# Fitting a minibinder to ATP synthase subunit delta

How do you hold on to a surface that is partly oily and partly charged? The helical site on ATP synthase subunit delta from Bacteroidaceae mixes alanines, leucines and aromatic rings with arginines, lysines and acidic residues. A binder has to cover the nonpolar parts while leaving the charges access to water or a suitable partner.

The target sequence: MNTGVVSRRYAKALLAYVKAAKKEDKVYEEVKTLASYFERVAGLRHAVENPVLDIPAKLKLLREAAGGAGVSQELMRFFGLVLEEKREKFLQFMTWSYIDLYREDKNILIGKLTTAVPSPKLVAYLQKTLSEANNATVELETKVDANLIGGYIVEVAGTRMDASVANQLKRVEQQFIAKNRRII

The starting design, a 70-residue minibinder: SREEAQQAAAAAFFDAYEAGAPFGPPGPPPSGEEMMDALEEVMDEVEDLSPEEMRERFLEALRRRRERRQ

The predicted pose of the binder on its target:
Amino acid sequence: MNTGVVSRRYAKALLAYVKAAKKEDKVYEEVKTLASYFERVAGLRHAVENPVLDIPAKLKLLREAAGGAGVSQELMRFFGLVLEEKREKFLQFMTWSYIDLYREDKNILIGKLTTAVPSPKLVAYLQKTLSEANNATVELETKVDANLIGGYIVEVAGTRMDASVANQLKRVEQQFIAKNRRII
Amino acid sequence: SREEAQQAAAAAFFDAYEAGAPFGPPGPPPSGEEMMDALEEVMDEVEDLSPEEMRERFLEALRRRRERRQ
């Protein structure tokens, strides 16, 4: 059985289920929290797959990883299904599949923003500006890279813009070299 | 709409699974995989059915799978 096929089957069922309950937005945030936890804490996957832990213990662990006591009952029922069907090894892939299906369903464009320092006001400004320019909801995934020196690099819908200070300095250097080469 | 029908089928699936009750004739309860196969079948349906009609399609698909096991 292909991992992607199993994960997509379960994620489709989850999305349809939580949309019936009008909780798909809340579950999107909960699933993103869980997916991030899986990526940062290798021990989560090992604990969830551990046959020594019983299902109630695994459910408690998954509730904490998805956001704690306020986690939706629909998502908790879904975890119950996954564990009872012994599909816990696919759970991390199910989180990625749900995120993708939700974004597709809501027409969310994902952009990547790289800045030299954490820049929450720039993130908010660019999300608004790019959403207006694309006539769609744009979410920016952020990364910090001090090698930019300043400014930013943004990529949305296959278009990349490098407005970094490092790039501007590189352009000035190249113009200087090109000017001096013309003089023989 | 097709989306509302799919939502109804998924809700019926999770309600039936949590209840543990089999649908259809007497016999062993369906496995979670059989229930997921039945749900996937009806969610791929292209007909524009009401939510109630889609629930009945899911239950019928499940009954058909249980009958084949016998």

All structures here are predicted, and each outcome comes from comparing computed interfaces, with nothing measured. Every mutation is in the binder, and each mutant is compared with the baseline, the best design so far.

## What do A to V at position 11, Y to M at position 17 and P to N at position 26 do?

Together they are expected to enhance affinity, and this mutant becomes the baseline. In the binder's first helix, A11 only grazes the target's Y17 and A20, whereas the larger valine settles against that tyrosine.

The binder's own Y17 rests on the target's L81 and E85 and hydrogen bonds to E84 and E85. Methionine gives up those bonds but keeps the packing, so the bonds seem dispensable. Loop position 26 stays off the target. In the second helix, binder L39 takes over from M36 against the target's A13. Better nonpolar fit may explain the gain, though no single mutation can be credited.

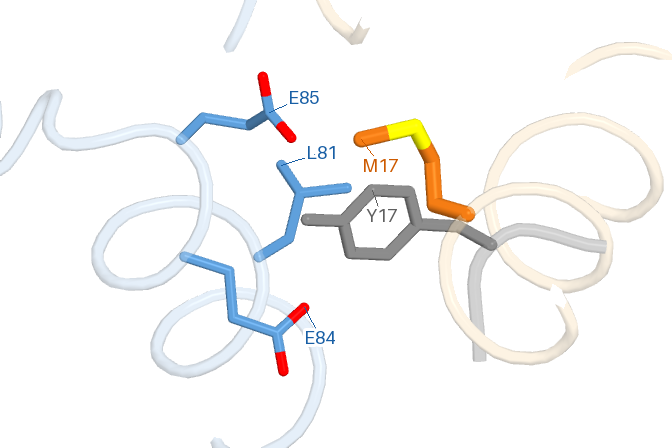
Y to M at position 17 near the target's L81, E84 and E85, with the old side chain gray, the new one orange and target residues blue. Dashes in these pictures mark polar contacts in a single prediction; the text goes by what most predictions agree on, which may be fewer bonds.

## What about G to K at position 20, P to N at position 30 and E to R at position 56?

Affinity is expected to rise, so all three carry forward. Binder positions 30, in a loop, and 56, in the third helix, have no lasting target contact before or after. The new loop lysine just reaches the target's E85, offering an opposite charge that glycine could not.

Meanwhile, binder F13 gains packing on the target's A13, and binder F14 on its L14 and R77. The first helix may be seating more closely, but the cause is not isolated.

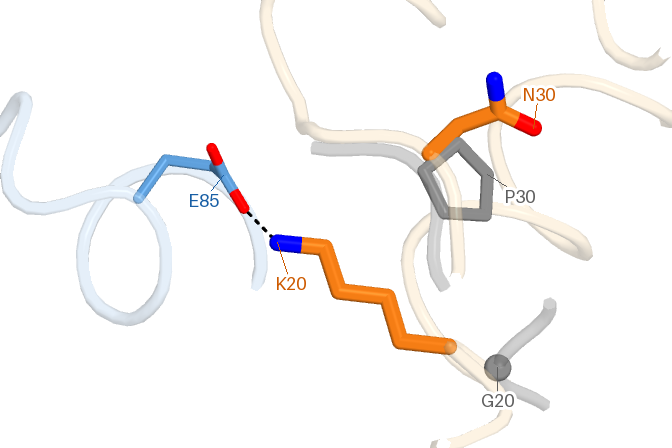
G to K at position 20 and P to N at position 30, with the target's E85.

## How do K to R at position 20, E to K at position 33 and M to I at position 36 fare?

This mutant is expected to reduce affinity sharply and is set aside. Binder R20 does form a salt bridge with the target's E85, and binder D44 gains one with K12. In the second helix, however, binder position 33 turns positive and trades a light touch on the target's R9 for one on E85. Isoleucine at 36 still packs on R9 but loses the target's Y10, which methionine reached.

The charge reversal or the shorter side chain could be responsible. Either way, extra salt bridges do not guarantee a better design.

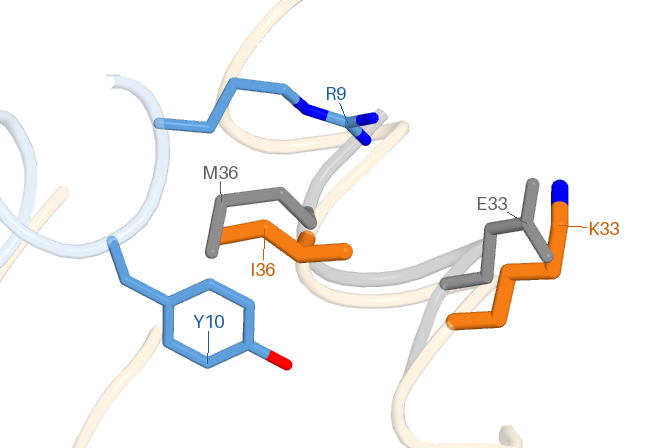
M to I at position 36 and E to K at position 33, beside the target's R9 and Y10.

## What follows from F to W at position 14, E to A at position 18 and D to S at position 37?

A large loss of affinity is expected, and the binder can no longer be placed reliably. In the baseline, binder F14 nestles among the target's A13, L14, Y17, R77, F78 and L81. Tryptophan may be too bulky there. The other mutations remove the acids through which binder E18 pairs with the target's R77 and binder D37 with its R9, so shape and charge are both suspects.

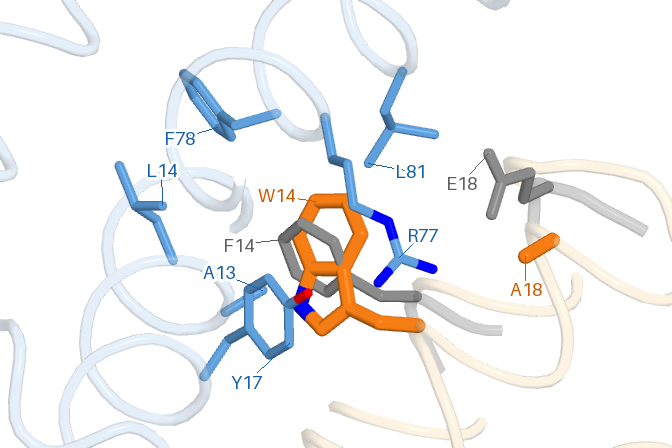
F to W at position 14 and E to A at position 18, with the target's A13, L14, Y17, R77, F78 and L81.

## Does F to Q at position 23 matter?

On its own it is expected to enhance affinity, and the mutant becomes the baseline. Neither side chain at this binder loop position holds a contact with the target, so contacts do not explain the gain. A polar residue may simply suit the loop better than an oily ring.

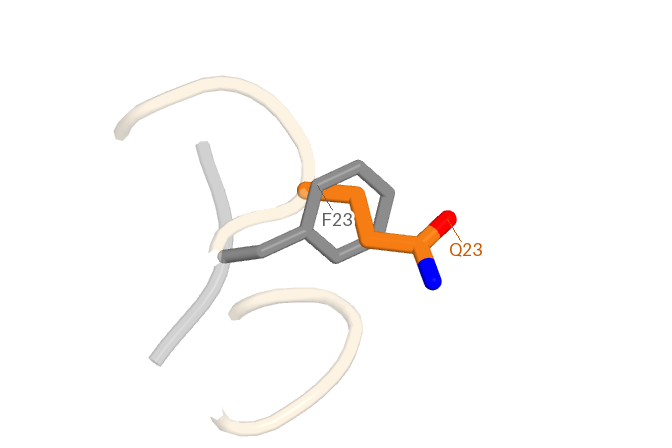
F to Q at position 23, with no target residue near enough to draw.

## What comes of M to L at position 35, V to A at position 46 and R to A at position 68?

Expected affinity is about the same, so the baseline stays. These positions lie in the binder's second helix, a loop and the third helix, respectively. None engages the target before or after, which fits the lack of effect.

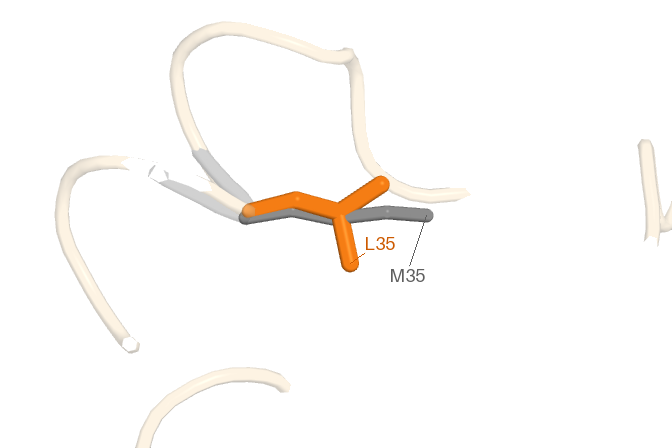
M to L at position 35, with no target residue close enough to show.

## What does D to E at position 44 do?

It leaves expected affinity essentially unchanged and is not kept. Binder D44, in the second helix, only brushes the target's K12. The longer glutamate has the same charge but no stable contact, suggesting that this light touch contributes little.

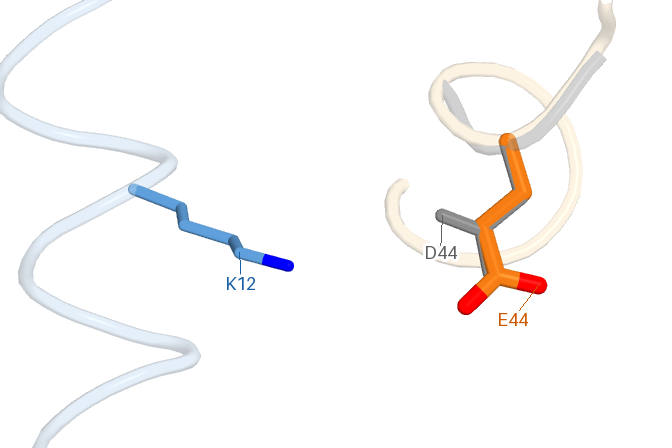
D to E at position 44, near the target's K12.

## How about V to M at position 11, E to D at position 33 and D to H at position 37?

Affinity is expected to fall steeply. Methionine at binder position 11 leans on the target's A20 instead of the Y17 that valine covered. Binder E33 pairs with the target's R87 in the current baseline, and aspartate preserves that salt bridge.

At binder position 37, histidine turns a salt bridge with the target's R9 into a hydrogen bond, and binder M36 loses its backbone hydrogen bond to R9. A looser hold on this arginine and the shifted packing are both plausible causes.

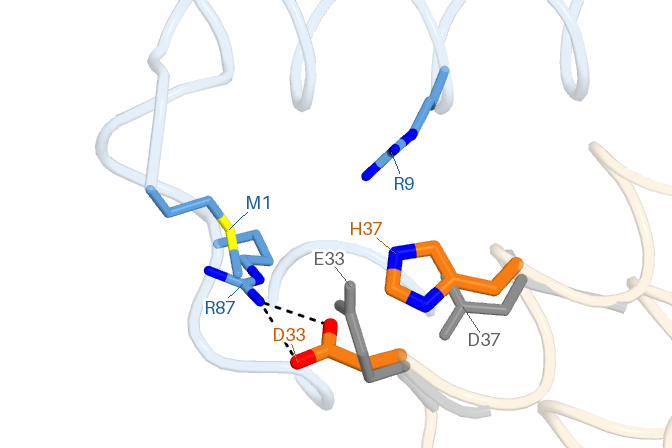
E to D at position 33 and D to H at position 37, with the target's M1, R9 and R87.

## What is the effect of A to L at position 10, E to A at position 18 and E to S at position 33?

The mutant is expected to reduce affinity greatly, with no dependable pose to inspect. Binder A10 lies against the target's A16 and Y17, where leucine may not have room. Binder positions 18 and 33 also lose the charges that paired with the target's R77 and R87, so crowding cannot be singled out.

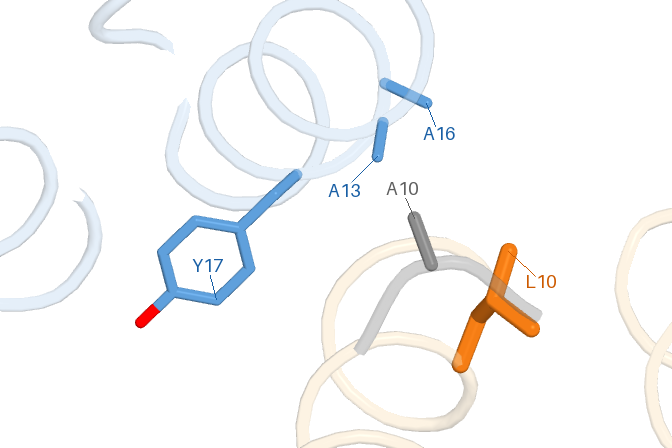
A to L at position 10, laid onto the baseline pose beside the target's A13, A16 and Y17.

## What happens with Q to F at position 6, F to L at position 13 and E to D at position 33?

Expected affinity drops a long way. Binder position 6, in the first helix, skims the target's A16 with either side chain, and binder D33 keeps the salt bridge to R87.

The clearer change is at binder position 13, where phenylalanine covered the target's A13 and leucine only grazes L81. Binder F14 also loses the target's L14. New contacts, from binder M36 to A13 and from the G32 backbone to E85, do not compensate. The ring at 13 may help seat the helix, though the shorter acid at 33 could also contribute.

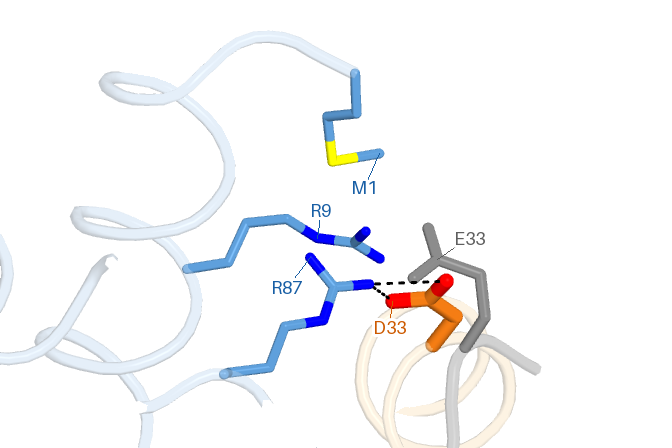
E to D at position 33, with the target's M1, R9 and R87.

## What do D to I at position 15, E to I at position 18 and E to L at position 40 change?

They are expected to reduce affinity severely, and the binder's placement becomes uncertain. In the baseline, binder D15 and E18 both form salt bridges with the target's R77, while binder E40 lies along R9 and pairs with its charge. Nonpolar replacements cannot make these pairs, which probably accounts for the loss.

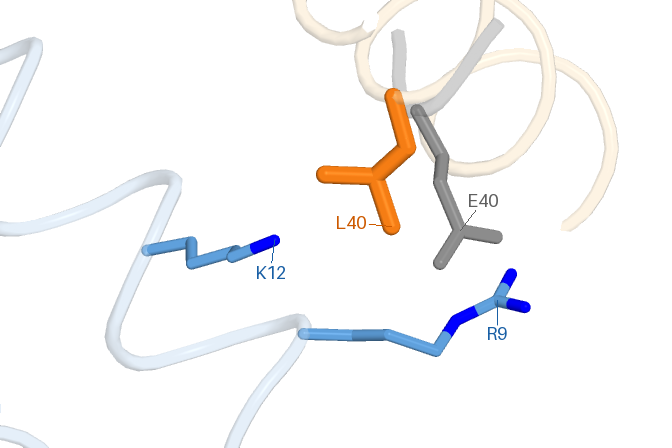
E to L at position 40, near the target's R9 and K12.

## How do Q to Y at position 7, E to L at position 33 and M to E at position 36 play out?

Much weaker binding is expected, and no trustworthy pose emerges. Binder Q7 packed on the target's K19 and A20, E33 paired with its R87, and M36 rested on its R9 and Y10. The mutant adds bulk at the first spot, removes charge at the second and puts charge into the nonpolar contact at the third. Any of these could do harm.

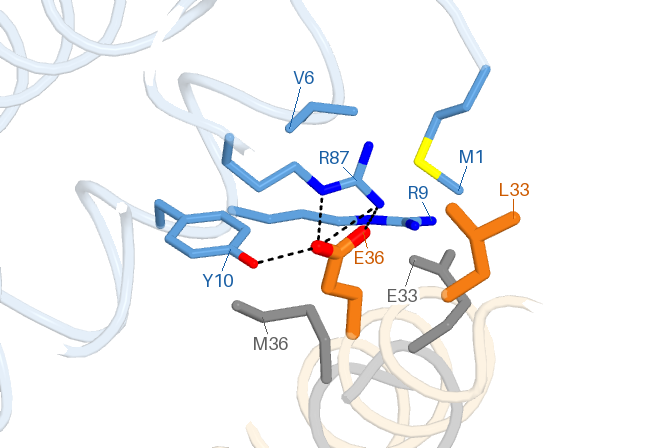
M to E at position 36 and E to L at position 33, with the target's M1, V6, R9, Y10 and R87.

## What about E to M at position 3, F to M at position 14 and L to I at position 39?

Here the expected reduction in affinity is large, and the pose is unresolved. Binder E3 sits near the target's like-charged D105 but also pairs with K19, so methionine removes an attraction along with a possible repulsion.

At binder position 14, methionine is nonpolar but lacks the flat ring that filled the pocket. Isoleucine at 39 moves a branch closer to the backbone, which might disturb packing on the target's A13. These effects cannot be separated.

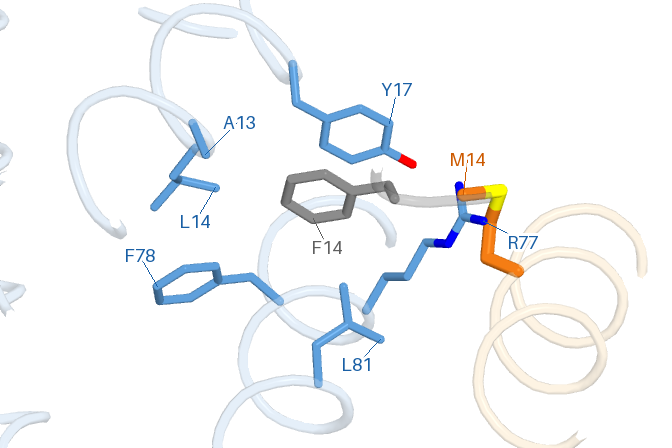
F to M at position 14, overlaid on the baseline pose among the target's A13, L14, Y17, R77, F78 and L81.

## Where do Q to N at position 7, F to E at position 14 and M to W at position 43 lead?

They lead to a major expected loss of affinity, without a credible pose. Glutamate at binder position 14 would put a charge into a largely nonpolar pocket, a likely penalty even with the target's R77 nearby. In addition, binder N7 has less reach toward the target's K19 and A20, and W43 adds bulk where methionine only brushed the target's K12 and A16.

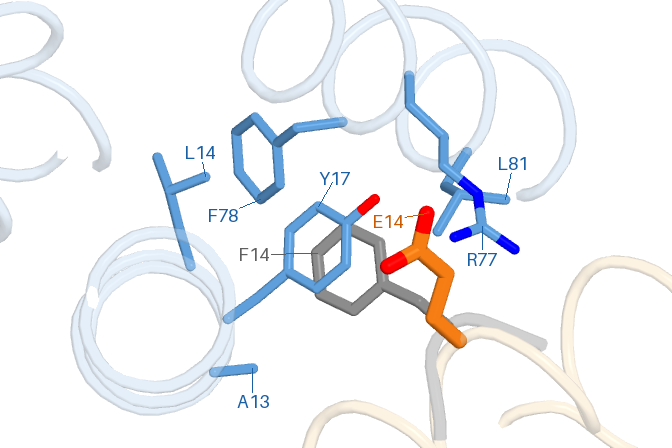
F to E at position 14, placed on the baseline pose with the target's A13, L14, Y17, R77, F78 and L81.

## What do Q to I at position 7, F to E at position 13 and E to Q at position 33 bring?

The combination is expected to reduce affinity heavily and leaves the binding position in doubt. Binder E13 puts a charge where a ring covered the target's A13, and neutral Q33 cannot form a salt bridge with its R87. Branched isoleucine at 7 may also fit the target's K19 and A20 less well than glutamine. The blame could be shared.

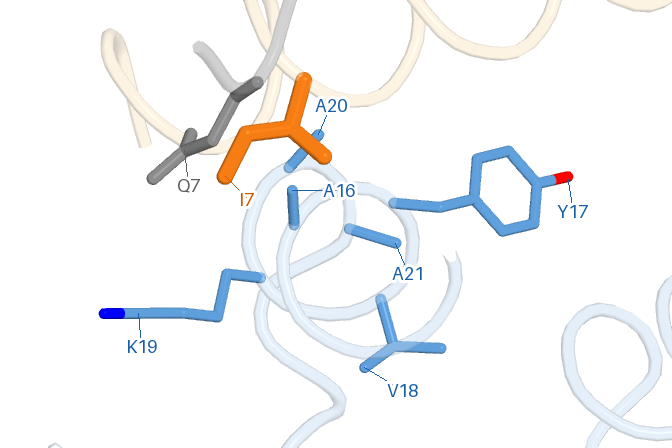
Q to I at position 7, laid onto the baseline pose beside the target's A16, Y17, V18, K19, A20 and A21.

## How do K to G at position 20, E to D at position 40 and D to E at position 44 compare?

This mutant is expected to reduce affinity. Binder K20 forms a salt bridge with the target's E85 in the current baseline, and glycine loses it. Binder D40 still pairs with the target's R9 but no longer packs along it. The mutation at 44 again drops a faint contact with the target's K12. Since it was neutral alone, suspicion falls on 20 and 40.

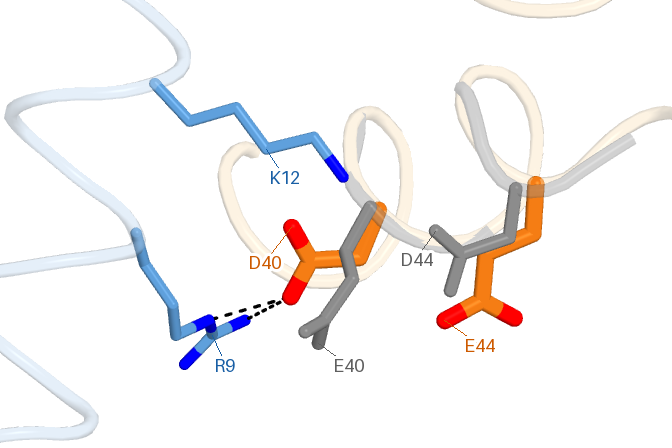
E to D at position 40 and D to E at position 44, with the target's R9 and K12.

## What results from D to E at position 44, E to R at position 47 and L to Y at position 59?

No appreciable change in affinity is expected, and the baseline stands. Binder E44 again slips away from the target's K12. Positions 47, in a loop, and 59, in the third helix, stay off the target, which may be why even a charge reversal is tolerated.

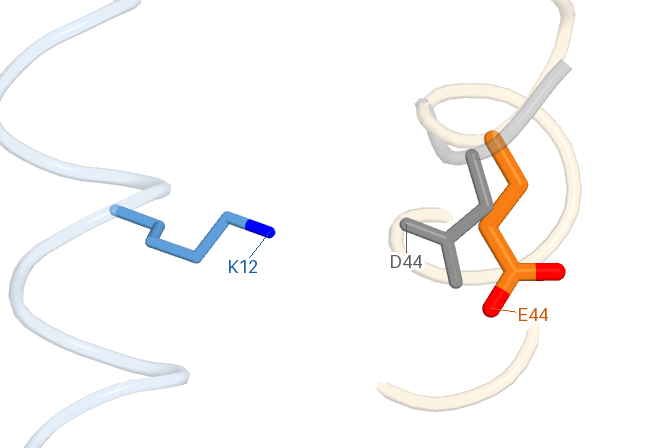
D to E at position 44, shown with the target's K12.

## What do E to D at position 40, L to D at position 49 and R to L at position 66 do?

Affinity is expected to decrease. This time binder D40 keeps both its packing and its salt bridge with the target's R9, and binder M43 gains packing on K12. Loop position 49 and third-helix position 66 remain out of contact, so the contacts do not explain the loss. Both mutants with aspartate at 40 fall behind, hinting that glutamate suits it better, but neither tests it alone.

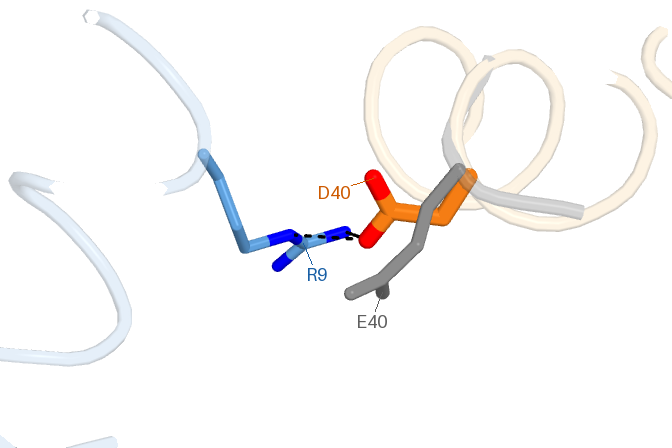
E to D at position 40, beside the target's R9.

## What this target wants from a binder

The best design carries A to V at position 11, Y to M at position 17, G to K at position 20, F to Q at position 23, P to N at position 26, P to N at position 30 and E to R at position 56. Its interface is confidently modelled, and it is expected to enhance affinity greatly over the start.

The final sequence: SREEAQQAAAVAFFDAMEAKAPQGPNGPPNSGEEMMDALEEVMDEVEDLSPEEMRRRFLEALRRRRERRQ

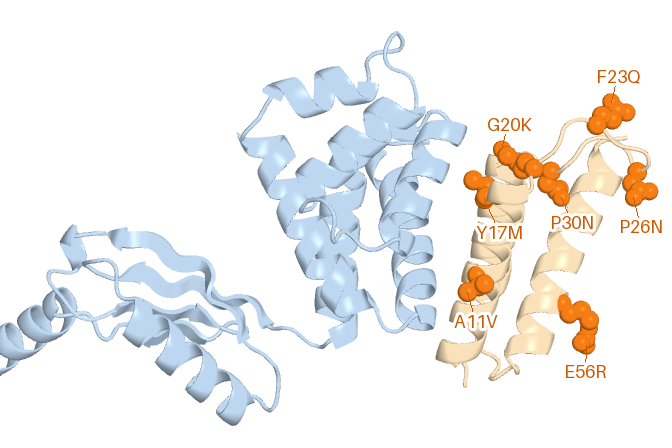
The whole final complex, with the target pale blue, the binder pale orange and side chains that differ from the start as orange spheres.

The predictions favor a closely fitted nonpolar center. Binder F14 fills the pocket formed by the target's A13, L14, Y17, R77, F78 and L81. Binder F13 and L39 cover the target's A13, small A10 and V11 meet its Y17, M17 lies on its L81, and M36 reaches its R9 and Y10. At the edge, binder Q7 rests on the target's K19 and A20.

Around that center, they favor complementary charges: binder D15 and E18 for the target's R77, D37 and E40 for R9, E33 for R87, E3 for K19, and K20 for E85. Away from the interface, they prefer glutamine to phenylalanine at binder position 23.

Most of this evidence comes from combined mutations, so individual roles remain inferences. With that caution, the predictions argue against replacing the phenylalanines at binder positions 13 and 14, enlarging position 10, putting charge into the nonpolar contacts, or removing or shortening the acids that face the target's arginines.